The target is a DUF3126 domain-containing protein from a Rhodobiaceae bacterium: MKNDEVLSIQRYLRMVFENDSINLRKKDSESNMVNFFVSEENFGEISKDIDPDELDISYSLNVPLKKSLKDTDSLENTLRKIFENSKIILSERGSIEDSKEVTISKTDGDDEFIGVVFEDDNDSCTFSMPILDFDL

The starting binder is a nanobody: QVKLQESGGGLVQPGGSLRLSCASSVPVSRFFTMGWYRQAPGKQRELVAGIKVGRSTGYADSVKGRFTISRDDAKNTVFLQMNSLTTEDTAVYYCNAITLTGRDFDYYWGQGTQVTVSS

The site spans strands, loops and helices of the target. It mixes hydrophobic residues, including Phe113, Val116, Phe118, Pro130, Leu132 and Phe134, with acids such as Glu101, Asp110, Glu112, Asp120 and Asp135. The nanobody meets it with all three CDR loops and part of its framework. Numbering runs sequentially along each chain and follows no antibody scheme.

Every structure and outcome here is computed, and none was measured. Each round makes substitutions in the parent, the best binder so far.

Q: What does G102E do in CDR3, where the glycine only grazes target Val116, Phe118 and Ser128?

A: The design ranks worse, and the parent stays. Glu102 merely brushes target Phe118, and binder Arg103 loses its salt bridge to target Asp120. An added negative charge may disturb that neighbouring pair.

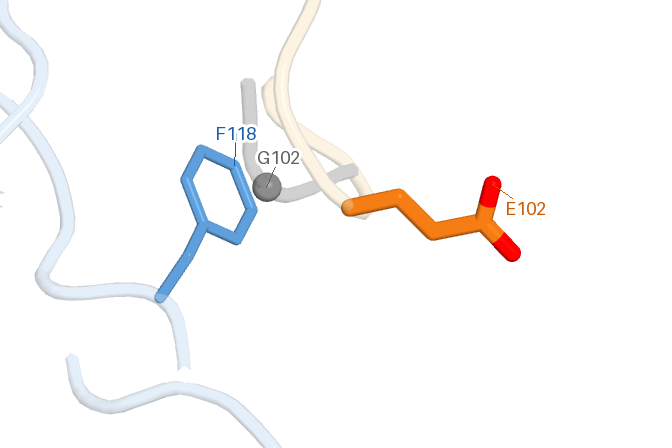
G102E beside target Phe118, with the old side chain gray, the new one orange and the target's residues blue. The close-ups each come from a single predicted structure, whose polar contacts are dashed; some don't hold up in repeat predictions, and the text doesn't count them.

Q: Binder Arg55 in CDR2 forms a salt bridge with target Asp110. How does R55Y fare?

A: It comes out behind in the prediction and is dropped. Tyr55 finds no lasting partner, although binder Thr33 gains contact with target Phe134. The likely cost is the charge pair, which a neutral ring cannot supply.

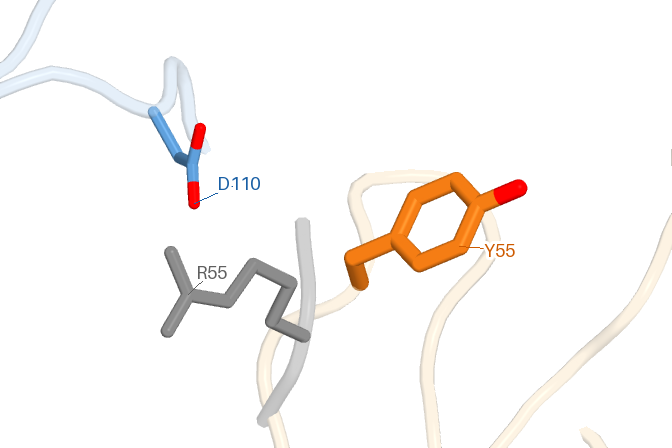
R55Y with target Asp110.

Q: Gly54 in CDR2 lightly touches target Asp110 and Asp111, while Phe105 in CDR3 rests on target Pro130. What follows from G54S with F105I?

A: The modelled interaction gets stronger, and both substitutions are kept. Ser54 sits against target Glu112 and Ile105 retains the proline contact, though binder Val53 slips off target Phe113. The serine's added contact or the smaller isoleucine's fit could be responsible.

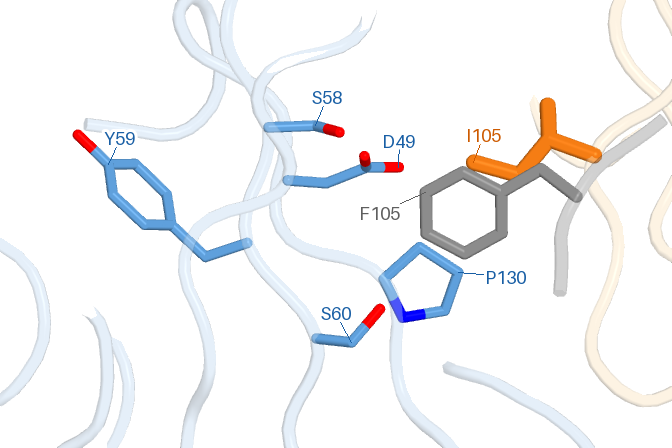
F105I among target Ser58, Tyr59, Ser60 and Pro130.

Q: Val53 in CDR2 now only skims target Asp110. What happens with V53R?

A: The design is more likely to bind, by the model, and becomes the parent. Arg53 forms a salt bridge with target Glu101 and lies against target Phe113. Arginine probably suits this spot because its long hydrocarbon stem can cover the ring while its charged tip reaches the acid.

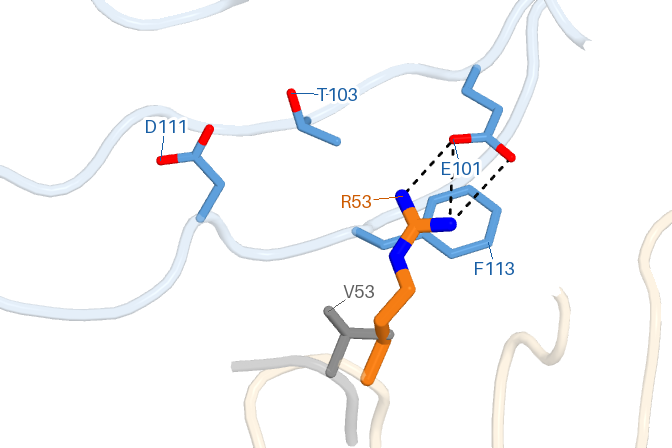
V53R with target Glu101, Thr103, Asp111 and Phe113.

Q: Phe31 in CDR1 grazes target Phe113, and binder Arg53 engages target Glu101 and Phe113. What do F31W and R53A do together?

A: The design ranks far worse, so neither is kept. Trp31 has no consistent contact, and Ala53 only brushes target Asp110 and Phe113. Given the previous round, losing the arginine is a plausible cause, but the tryptophan may contribute.

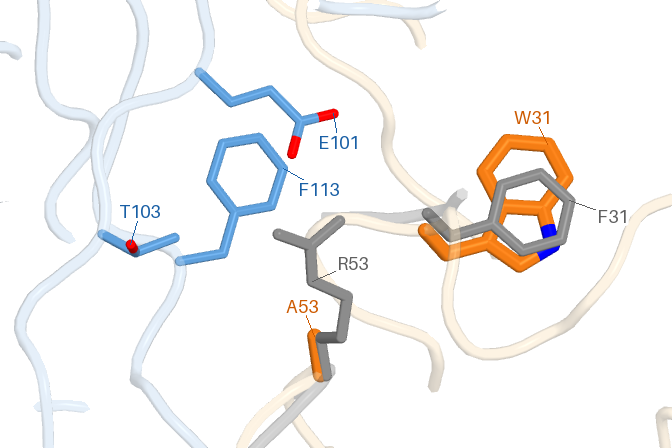
R53A and F31W with target Glu101, Thr103 and Phe113.

Q: In CDR2, Lys52 hydrogen-bonds to target Tyr12, leans on target Phe134 and pairs with target Asp135, while Ser56 has no regular partner. How do K52H and S56R fare?

A: They come out ahead in the prediction and are carried forward. His52 lies against target Phe134 and Asp135, hydrogen-bonding to the latter. Arg56 takes over the hydrogen bond to target Tyr12, rests against it and forms salt bridges with target Glu112 and Asp135. Two residues may cover this acidic patch better than one, though neither substitution is tested alone.

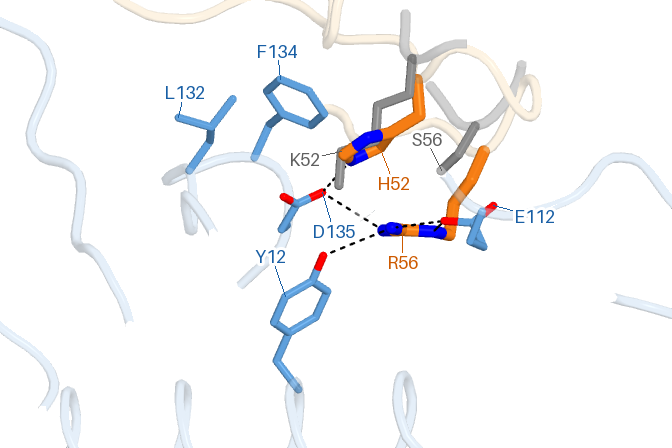
K52H and S56R with target Tyr12, Glu112, Phe134 and Asp135.

Q: What about R56Y with I105Y, replacing the arginine that reaches target Tyr12, Glu112 and Asp135 and the isoleucine on target Pro130?

A: The modelled interaction gets weaker, and the parent stands. Tyr56 rests on target Asp135 without the salt bridges, and binder Ser54 lets go of target Glu112. Tyr105 contacts target Ile57 and Pro130 and hydrogen-bonds to target Ser60 and Ser128. The CDR2 losses may outweigh these gains, or the larger, more polar side chain at 105 may carry its own cost.

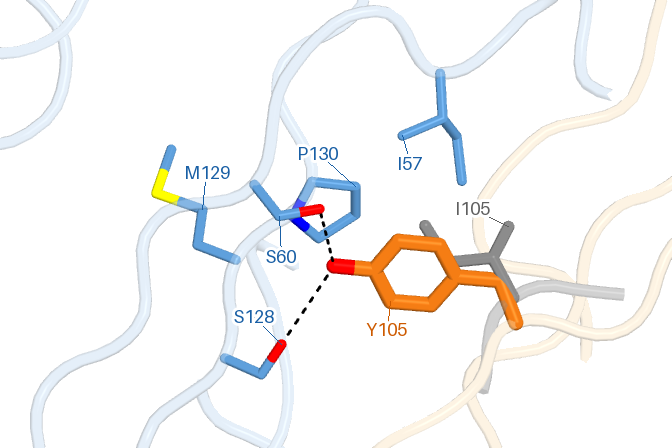
I105Y with target Ile57, Ser60, Ser128 and Pro130.

Q: In CDR2, Ser54 touches and hydrogen-bonds to target Glu112, and Gly58 skims target Phe134. What comes of S54V with G58A?

A: By the model, this design is far less likely to bind, and it is set aside. Ala58 meets target Phe134 and binder Tyr107 gains a hydrogen bond to target Ser58, but Val54 hardly reaches target Asp111 and Glu112. Binder Arg55 loses its bridge to target Asp110, and binder Arg56 leaves target Tyr12. Removing the hydroxyl or crowding the glycine position may shift the loop.

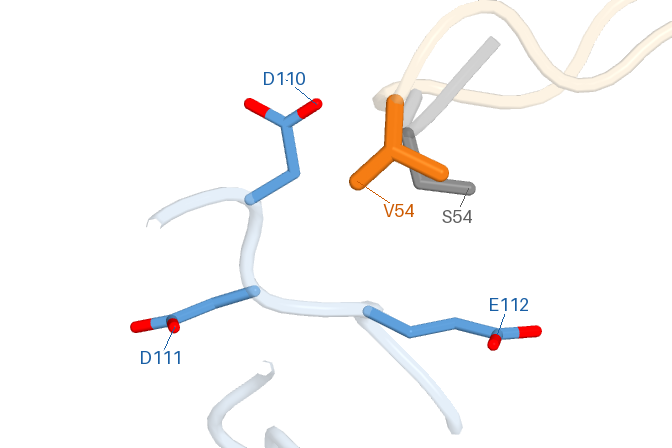
S54V with target Asp110, Asp111 and Glu112.

Q: Neither Val28 in CDR1 nor Thr99 in CDR3 keeps contact with the target. What do V28I and T99F bring?

A: The design ranks better, and both join the parent. Phe99 reaches target Ile96, while Ile28 still has no partner. The new hydrophobic contact is the more visible explanation, although an indirect effect of Ile28 remains possible.

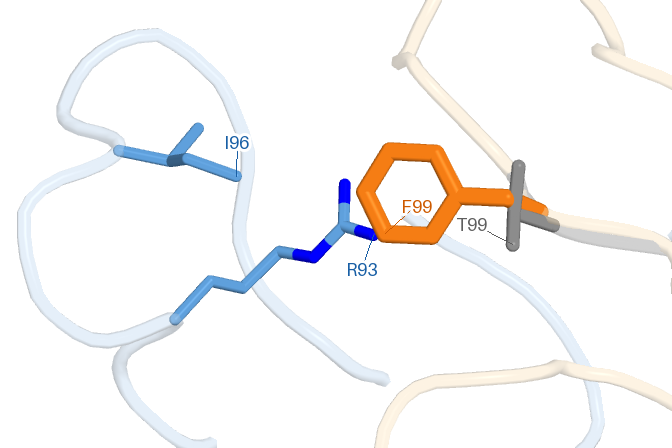
T99F with target Arg93 and Ile96.

Q: In CDR3, Leu100 covers target Phe113, Gly115, Val116 and Pro130, with a backbone hydrogen bond to target Arg93. Binder Gly102 grazes target Arg93, Ser99, Val116 and Phe118. How do L100D and G102F fare?

A: They come out far behind in the prediction and are discarded. Asp100 keeps the backbone bond but loses target Phe113 and Gly115, while Phe102 meets target Phe118. Binder Tyr107 gains a hydrogen bond to target Ser58, and binder Arg56 stops resting on target Tyr12. A charge on this hydrophobic patch is probably costly, and bulk at 102 may add strain.

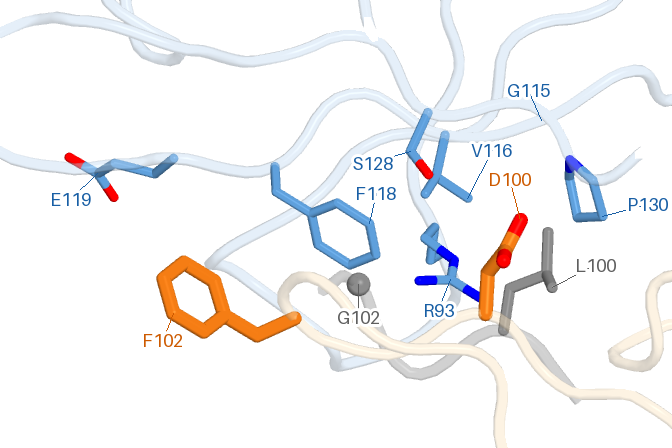
L100D and G102F with target Arg93, Gly115, Val116, Phe118 and Pro130.

Q: Binder Phe31 has only a glancing contact with target Phe113. What does F31L do?

A: It ranks about the same, and the parent is retained. Leu31 grazes the same ring. Binder Leu47 and Tyr107 pick up target Asp133 and Ser58 respectively, while binder Arg56 loses its packing against target Tyr12. So peripheral a position seems not to need an aromatic side chain.

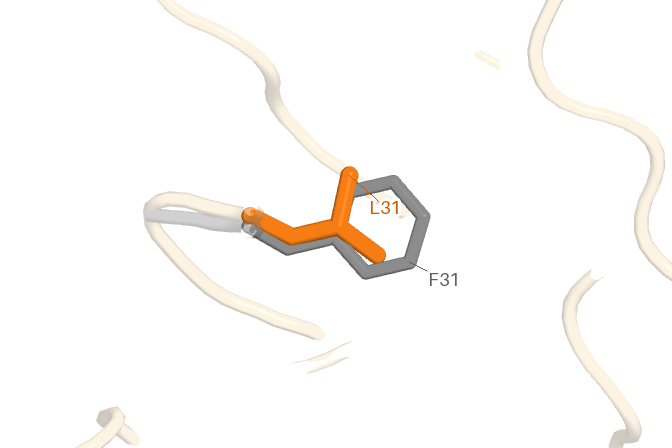
F31L, with no target residue near enough to be drawn.

Q: Ile51 in CDR2 brushes target Phe134, and binder Gly102 skims target Arg93, Ser99, Val116 and Phe118. What follows from I51F with G102S?

A: The design is less likely to bind, by the model, and is not kept. Phe51 still only brushes target Phe134. Ser102 sits against target Asp98 and hydrogen-bonds to it and target Ser99, and binder Thr101 gains a backbone bond to target Arg93. Binder Arg103 trades target Asp120 for target Asp121 and the backbone of target Glu119. That trade may hurt, but the contacts do not clearly explain the result.

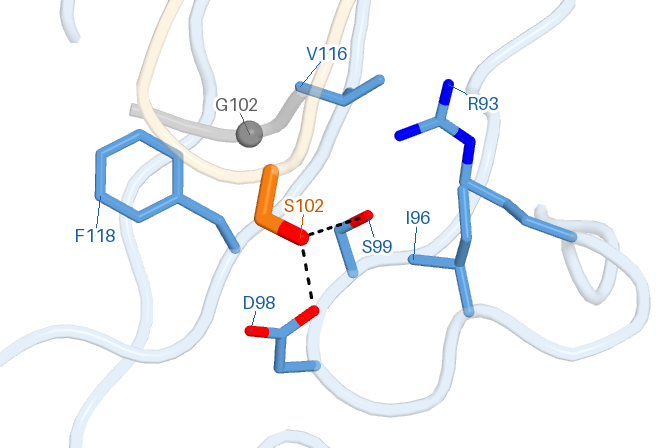
G102S with target Arg93, Asp98, Ser99 and Phe118.

Q: Phe32 in CDR1 lies across target Phe113, Ile114, Pro130 and Leu132. What happens with F32I?

A: The modelled interaction gets weaker, so Phe32 stays. Ile32 no longer reaches target Leu132, and packing is also lost between binder Ile105 and target Pro130 and between binder Arg56 and target Tyr12. The broad ring probably fills this surface more completely.

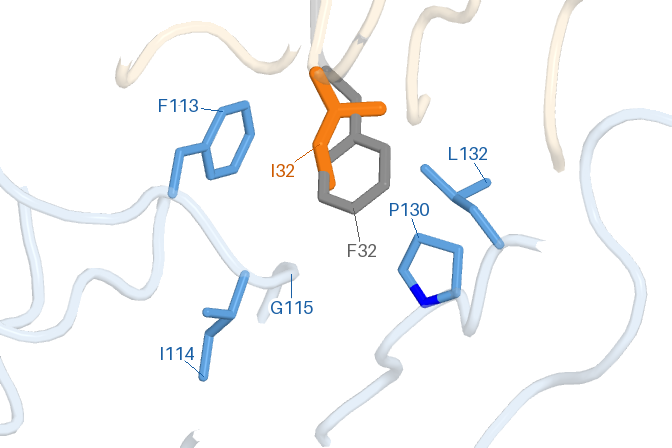
F32I with target Phe113, Ile114, Pro130 and Leu132.

Q: Binder Arg56 engages target Tyr12, Glu112 and Asp135, while Thr101 in CDR3 lightly touches target Arg93 and Ser99. How do R56T and T101S fare?

A: They come out about level in the prediction, leaving the parent in place. Thr56 only grazes target Glu112, Ser101 remains loosely engaged, and binder Thr33 loses target Phe134. The contacts do not account for this tolerance. Unless Ser101 compensates, Arg56 matters less than its bonds suggest.

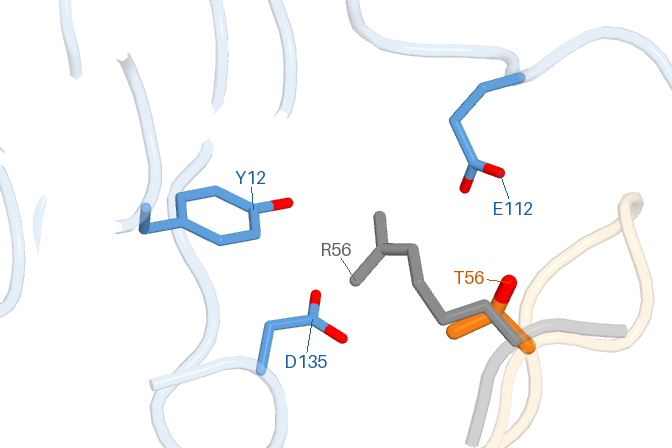
R56T with target Tyr12, Glu112 and Asp135.

Q: Thr33 in CDR1 rests on target Leu132 and Phe134. What does T33I do?

A: The modelled interaction is about as strong as before, and the substitution is not adopted. Ile33 keeps both partners. Binder Phe99 and Tyr107 gain contacts with target Arg93 and Glu54 respectively, while binder His52, Arg56 and Ile98 lose packing against target Phe134, Tyr12 and Leu132. Gains and losses may cancel.

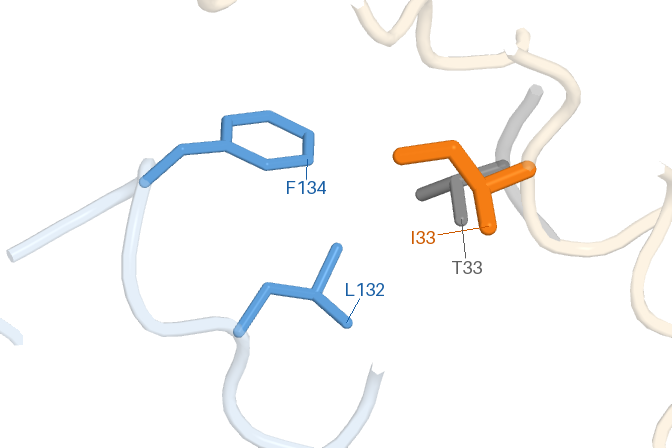
T33I with target Leu132 and Phe134.

The best design emerges from round nine and carries V28I, K52H, V53R, G54S, S56R, T99F and F105I. It ranks far better than the start, and its interface is predicted with confidence.

Its sequence is: QVKLQESGGGLVQPGGSLRLSCASSVPISRFFTMGWYRQAPGKQRELVAGIHRSRRTGYADSVKGRFTISRDDAKNTVFLQMNSLTTEDTAVYYCNAIFLTGRDIDYYWGQGTQVTVSS

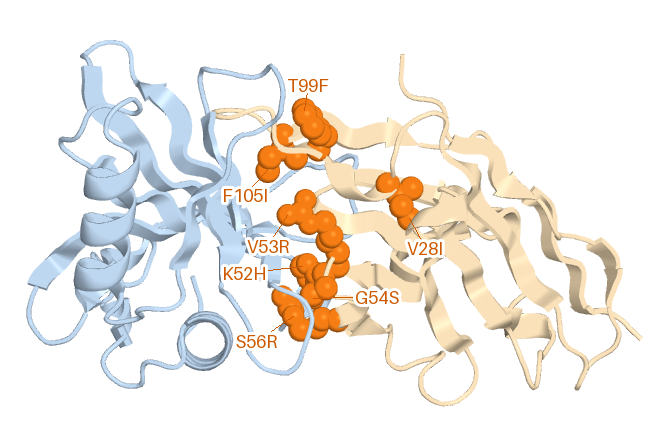
The final complex, with the target pale blue, the binder pale orange and side chains that differ from the start as orange spheres.

Against this target, the predictions favor a hydrophobic centre with polar and positive residues around it. Binder Phe32 and Leu100 cover the patch around target Phe113 and Pro130, with a ring preferred over isoleucine at 32. Binder Ile105 and Phe99 extend that cover over target Pro130 and Ile96, while framework Tyr37 and Leu47 meet target Asp56 and Phe134.

Toward the acids, the clearest gain is binder Arg53, which reaches both target Glu101 and Phe113. Binder Ser54, His52 and Arg103 offer hydrogen bonds or charge to target Glu112, Asp135 and Asp120 respectively, though their separate contributions are untested. Arginine is favored over tyrosine at binder position 55 in the starting design, although its salt bridge is not among the final contacts. Binder positions 31, 33 and 56 tolerate some change.

The predictions argue against glutamate at binder position 102, where no variant improves on glycine. From paired substitutions, they also caution against an acid at 100, alanine at 53 and valine at 54 together with alanine at 58. They favor side chains matched to the local chemistry, and extra contacts alone do not ensure a better rank.